# Designing a minibinder for a Lentisphaerota ASCH domain-containing protein

Target sequence: MKVLSVRQPWAWLIVSGFKNIENRTWKTDYRGELFIHASQGFDWTALEWLEQFWEYQTLVCRHFGIRGPSITMRKEEFGAIVGYADLTDCVRNANSIWAMPGCWHWELHRALQLAPIQMKGRLGIFEIPEPEALR

Starting binder, 78 residues: MDEDILDILERIAEGGSLDEQIDILLKELKGGYFLRALLIYRRIYKYTHPEEREKIKKRLEEDDNENVKEAYEFMYNQ

Folding the sequences together gives this model.
Amino acid sequence: MKVLSVRQPWAWLIVSGFKNIENRTWKTDYRGELFIHASQGFDWTALEWLEQFWEYQTLVCRHFGIRGPSITMRKEEFGAIVGYADLTDCVRNANSIWAMPGCWHWELHRALQLAPIQMKGRLGIFEIPEPEALR
Amino acid sequence: MDEDILDILERIAEGGSLDEQIDILLKELKGGYFLRALLIYRRIYKYTHPEEREKIKKRLEEDDNENVKEAYEFMYNQ
């Protein structure tokens, strides 16, 4: 299975279905299922953006009479495979709030969260045997 | 019932004392909701007078829960 390591909380945002773009300085020709490994790192600069994002999402949900999204990321979601998404495209001009200028935009769809599978990450897209728990 | 982020932030705004707000933060940390707890911490810190902010640090530092210890390290010892 193909795996990409991503820092938290970005990995959680991907597998929870909120973040549809992964930003990289390099492109890939790979298309298909991409497992998301949450690295040991945490991007502290994300917190201000996430507060604003959650407040906005919750206000939208409340306007439609539903509760806002739950923030469920736990500490066990570091150094682990935390889910997967379908890598459908790799472009420079994605139209998404998650797309950073000057990056390749890896478009991700149909994200699914998994129970964490502890493992070490690697650089780039790497391949591992499918864990027995997934069969 | 699960609370969304606005429910939690409203409880903090309505919770009165800084000690009550810190109790909310500690409960979330002890429950293992790491990202949610960090957002709560930011809100408490931002609206706490600078001279009282040391109380937040001390309350987290003195707690012996493992999740709280990890959060303290991320917040204060980077």
């Amino acid at each position: 299975m193909k795996v990409l390591s991503v820092r938290q909380p970005w990995a959680w945002l991907i597998v929870s279905g909120f973040k549809n773009i992964e930003n990289r300085t390099w492109k890939t020709d790979y298309r298909g299922e991409l497992f998301i490994h949450a690295s040991q790192g945490f991007d502290w600069t994300a917190l201000e953006w996430l507060e604003q994002f959650w407040e906005y999402q919750t206000l939208v949900c409340r306007h439609f009479g539903i509760r806002g999204p739950s923030i469920t990321m736990r500490k066990e979601e570091f150094g682990a495979i935390v889910g997967y998404a379908d890598l459908t495209d790799c472009v420079r001009n994605a139209n998404s709030i998650w797309a950073m200028p000057g990056c390749w935009h890896w478009e991700l769809h149909r994200a699914l969260q998994l129970a964490p599978i502890q493992m070490k990450g690697r650089l780039g897209i790497f391949e591992i045997p499918e864990p027995e728990a997934l069969r | 019932m699960d609370e969304d982020i606005l429910d939690i932030l409203e409880r903090i705004a309505e919770g009165g004392s800084l000690d009550e707000q810190i109790d909310i933060l500690l409960k979330e940390l002890k429950g293992g909701y790491f990202l949610r707890a960090l957002l709560i911490y930011r809100r408490i810190y931002k609206y706490t007078h600078p001279e009282e902010r040391e109380k937040i640090k001390k309350r987290l530092e003195e707690d012996d829960n493992e999740n709280v210890k990890e959060a303290y390290e991320f917040m204060y010892n980077q």

The target site includes a hydrophobic patch (P9, W12, F42, W44, L47), a helical stretch carrying E48, E51, E55 and R62, and a loop from R67 to F78. Binder helix 3 lies across the patch, flanked by helices 1 and 5. All structures and outcomes here are computed, and no affinity has been measured.

Each mutant is compared with the parent sequence, the best binder up to that point.

## 1. D2E/D4T/L6E

Binder D2 hydrogen-bonds to target R67, D4 pairs with target R62, and L6 rests against target E55, T58, L59 and R62. The mutant comes out behind in the prediction and is dropped. The hydrogen bond and salt bridge disappear, and E6 touches only T58. Any of these losses could contribute.

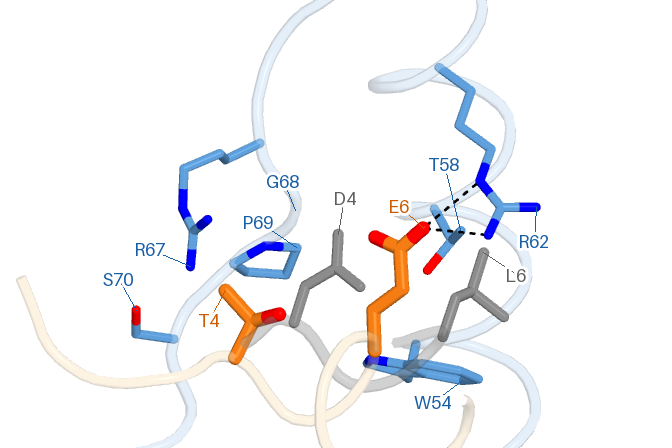
D4T and L6E near target T58, R62 and G68, with old side chains gray, new ones orange and target residues blue. The close-ups each come from a single predicted structure, whose polar contacts are dashed; the description keeps to bonds found in a majority of the models.

## 2. E70F

In binder helix 5, E70 forms a salt bridge with target K75. The change is predicted to strengthen binding greatly, giving a new parent sequence. F70 lies against both K75 and F78 of the target. Covering the lysine's aliphatic stem and a neighboring ring is probably worth more than an exposed charge pair.

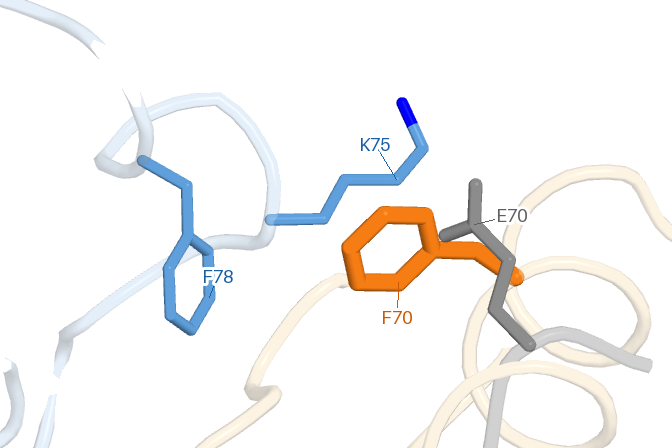
E70F with target K75 and F78.

## 3. L6Q/D7A/R42H

Binder L6 lies along the target helix around T58, D7 pairs with target R62, and R42 bridges to target E51. This mutant is predicted to bind more tightly and becomes the parent sequence. Q6 keeps target E55 and T58, while A7 has no lasting contact. H42 hydrogen-bonds to target E48, and binder L35 and L39 now reach target L50. Closer seating of helix 3 may explain the gain, though no change is isolated.

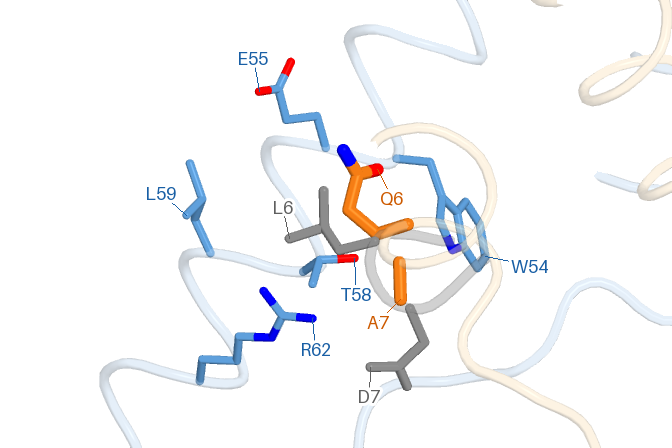
L6Q and D7A near target E55, T58, L59 and R62.

## 4. D4H/F34M/F74M

Binder D4 pairs with target R62. In helix 3, F34 contacts target M73, R74, K75 and F78, while F74 in helix 5 covers target F42, W44 and F78. The changes are predicted to be tolerated, and the parent sequence stays. H4 loses the bridge, but M34 keeps the backbone hydrogen bond to M73 and M74 keeps its aromatic neighbors. Flexible, nonpolar methionine seems an adequate stand-in.

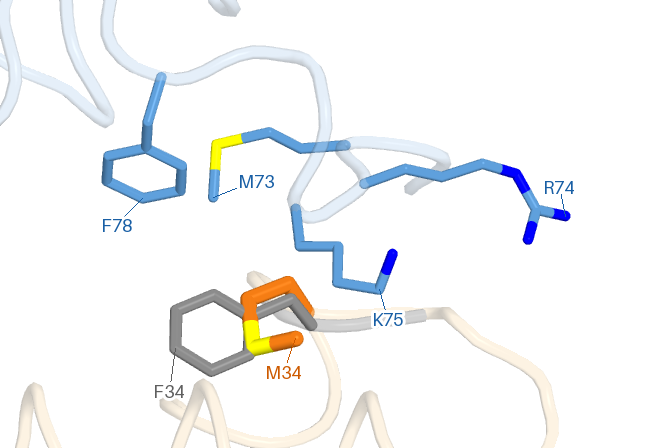
F34M with target M73, R74, K75 and F78.

## 5. Q6E/R43N/F70E

Binder Q6 touches target E55 and T58, R43 pairs with target E51, and F70 covers target K75 and F78. By the model, this mutant is far less likely to bind, so it is discarded. E6 loses E55, N43 only grazes E51, and E70 trades its packing for the old salt bridge. Undoing the change from mutant 2 probably accounts for much of the decline.

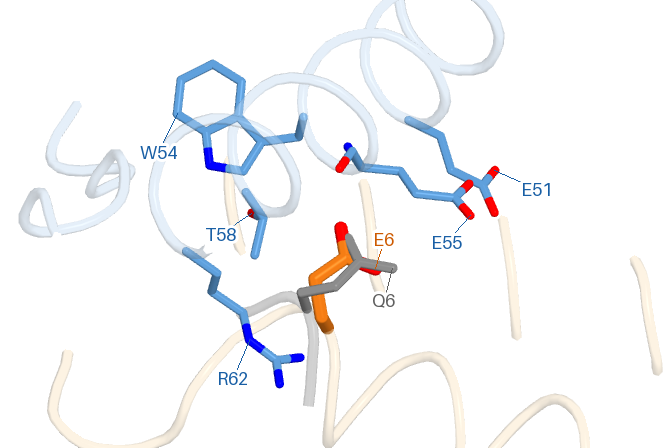
Q6E near target E55 and T58.

## 6. F34Y/F74Y

Binder F34 sits along the target loop at M73, and F74 against target F42, W44 and F78. Adding a hydroxyl to each ring is predicted to be very damaging, and neither is kept. Y34 loses target K75, while Y74 hydrogen-bonds to the target Q40 backbone and leaves F42 and W44. Since methionines were tolerated, added polarity or rigid length may be the difficulty.

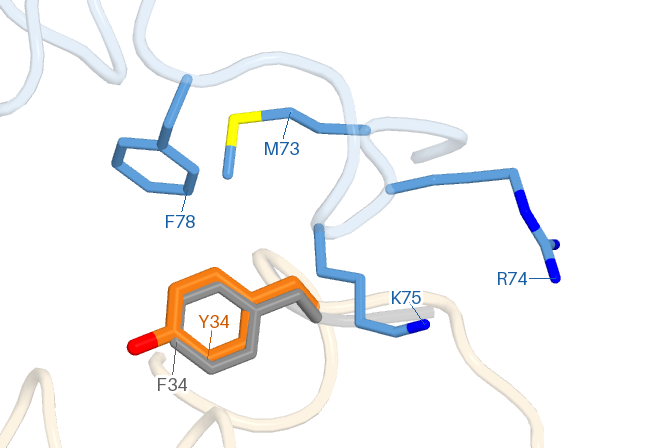
F34Y with target M73, R74, K75 and F78.

## 7. Y33D

Binder Y33, in the loop before helix 3, leans on target T72. The mutant falls far behind in the prediction and is set aside. D33 hydrogen-bonds to the target M73 backbone, but binder F34 loses target F78, and binder L35 loses target P9 and F42. The short, charged side chain may pull helix 3 out of its seat.

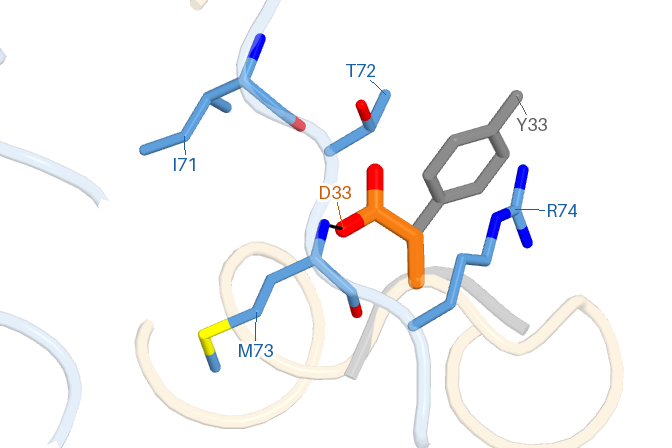
Y33D beside target T72 and M73.

## 8. Y33F

Here binder Y33, the neighbor of target T72, loses only its hydroxyl. The change is predicted to be neutral, leaving the parent sequence in place. F33 just brushes target M73 and helix 3 keeps its contacts, suggesting that the hydroxyl is dispensable.

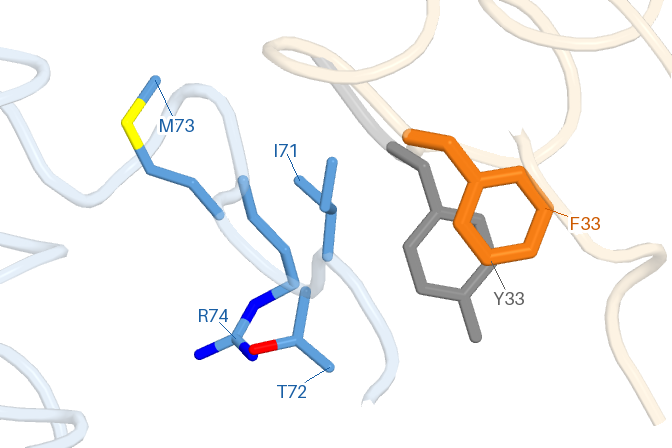
Y33F beside target T72 and M73.

## 9. I5L/L35M

Binder I5 touches target W54, and L35 nestles among target P9, W12, F42, L50, I71 and M73. The pair is predicted to weaken binding sharply and is rejected. L5 makes only glancing contact, while M35 loses W12, L50 and the backbone hydrogen bond to M73. This pocket may need leucine's branched shape, though I5L could share responsibility.

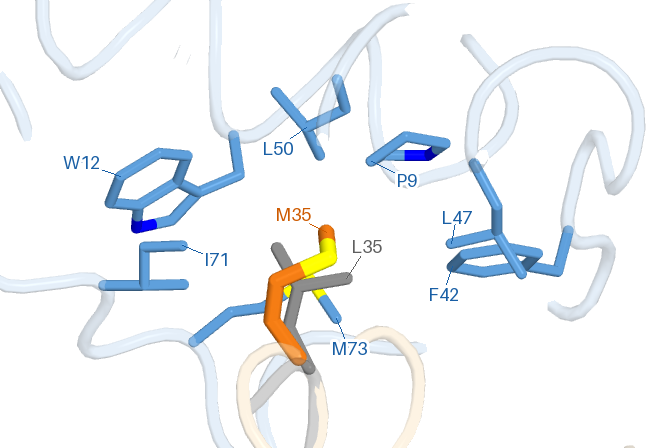
L35M among target P9, W12, F42, L50, I71 and M73.

## 10. L9G/R43T/F70W

Binder L9 grazes target E51, R43 forms a salt bridge with it, and F70 covers target K75 and F78. The mutant is predicted to bind more weakly and is not retained. W70 keeps both partners, T43 offers only a hydrogen bond, and G9 loses contact. The missing charge pair, or glycine loosening helix 1, could matter as much as the larger ring.

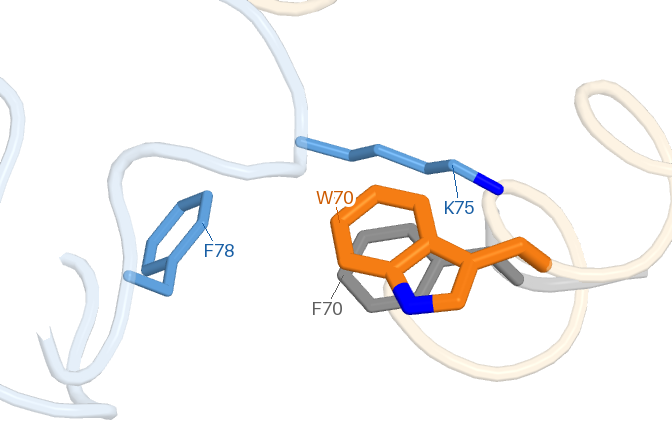
F70W with target K75 and F78.

## 11. D4E/Y33L

Binder D4 pairs with target R62, and Y33 rests on target T72. These changes are predicted to be advantageous and enter the parent sequence. E4 keeps the bridge, binder E10 also pairs with R62, and L33 contacts target R74 as well as T72. Either the longer acid or the leucine's fit could be responsible.

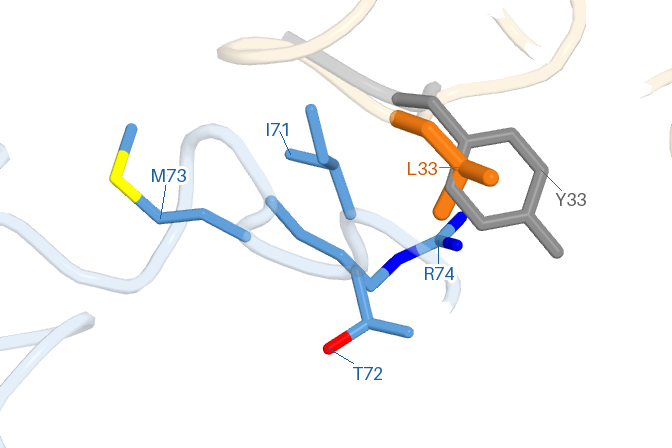
Y33L beside target T72 and R74.

## 12. E3W

Binder E3, in the N-terminal loop, has no persistent partner on the target. Tryptophan here comes out behind in the prediction, so E3 stays. W3 lies against target R62 and R67, but binder E4 and E10 both lose their bridges to R62. The ring apparently displaces more useful interactions.

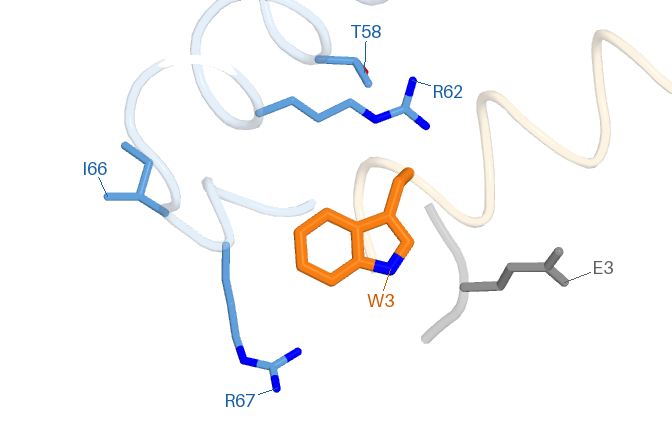
E3W near target R62 and R67, with the old binder overlaid on the new pose.

## 13. I5T/E10A

In binder helix 1, I5 touches target I71 and E10 pairs with target R62. The mutant is predicted to bind much more weakly and is dropped. T5 scarcely reaches I71, A10 makes no stable contact, and binder E4 also loses R62. Binder L35 and L39 leave target L50, so loosening helix 1 may unsettle helix 3.

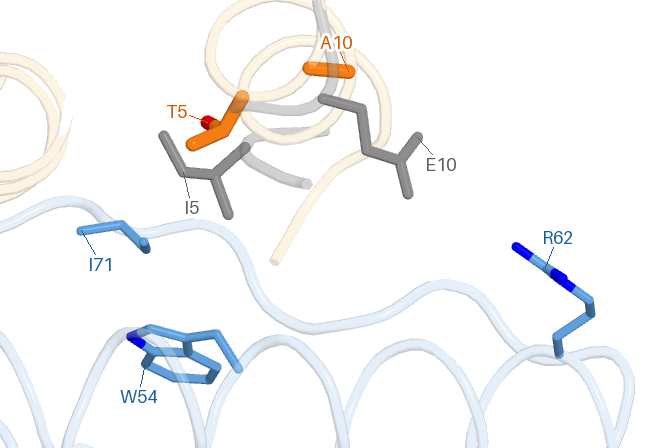
I5T and E10A with target W54, R62 and I71.

## 14. E4F/Q6V

Binder E4 bridges to target R62, while Q6 sits against target E55 and T58. The model makes this mutant less likely to bind, and the parent sequence stands. V6 keeps both neighbors, but F4 merely skims target G68. The lost bridge is a plausible cause, and a new one between binder R43 and target E55 evidently does not compensate.

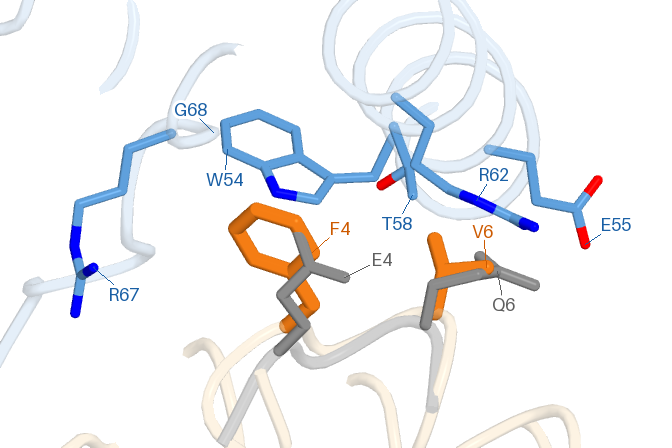
Q6V and E4F near target E55, T58, R62 and G68.

## 15. E4T

Binder E4, the partner of target R62, now changes alone. Threonine is predicted to weaken binding and is not adopted. T4 has no lasting contact, and binder E10 loses R62 too. The acids may hold this arginine jointly, which could explain why losing D4 was tolerated in mutant 4, whose parent lacked the E10 bridge.

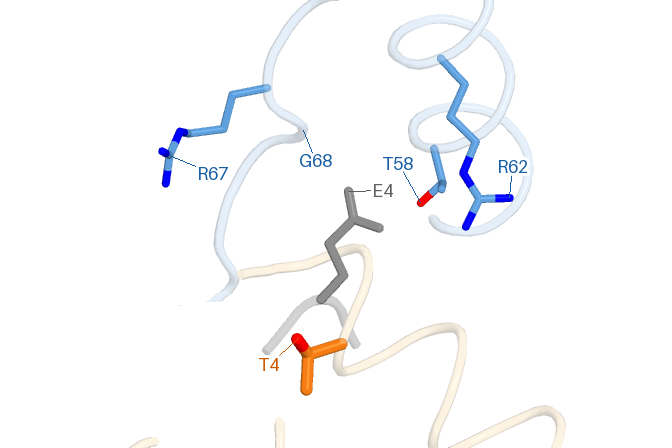
E4T near target R62 and G68.

## 16. Q78R

The binder's C-terminal Q78 makes no regular contact with the target. Arginine comes out about level in the prediction and is not carried forward. R78 reaches target W44, but a contact from a probably mobile chain end seems to add little.

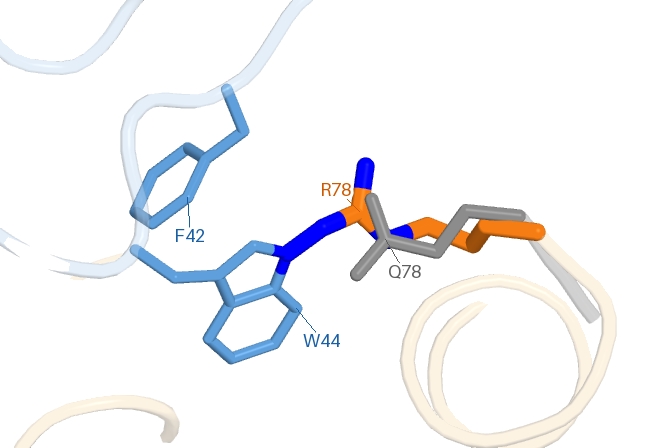
Q78R near target F42 and W44.

## What the predictions favor

The best design is mutant 11, which carries D4E/L6Q/D7A/Y33L/R42H/E70F and is predicted to bind far more tightly than the starting binder.

Final sequence: MDEEIQAILERIAEGGSLDEQIDILLKELKGGLFLRALLIYHRIYKYTHPEEREKIKKRLEEDDNENVKFAYEFMYNQ

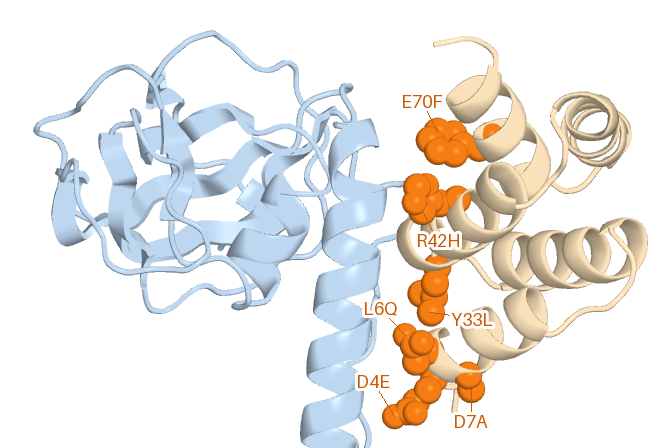
The final complex, with the target pale blue, the binder pale orange and side chains that differ from the start as orange spheres.

The predictions favor a nonpolar center. Binder L35 fills the pocket around target W12 and F42, supported by L38 and L39, while F34 and L35 form backbone hydrogen bonds with target M73. Binder positions 34 and 74 suit phenylalanine and tolerate methionine. The clearest single gain is phenylalanine at 70, against target K75 and F78. Position 33 suits an uncharged, largely nonpolar side chain, and I5 supplies a hydrophobic contact with target I71.

At the rim, the favored design places E4 and E10 around target R62, and H42, R43 and K46 facing target E48 and E51.

The predictions argue against acids at binder positions 33 and 70, tryptophan at 3 and threonine at 4. Tyrosines at 34 and 74, methionine at 35 and glutamate at 6 also look unfavorable, although they appear only in combinations. A new contact seems to help only when the existing packing and the pairing with target R62 survive it.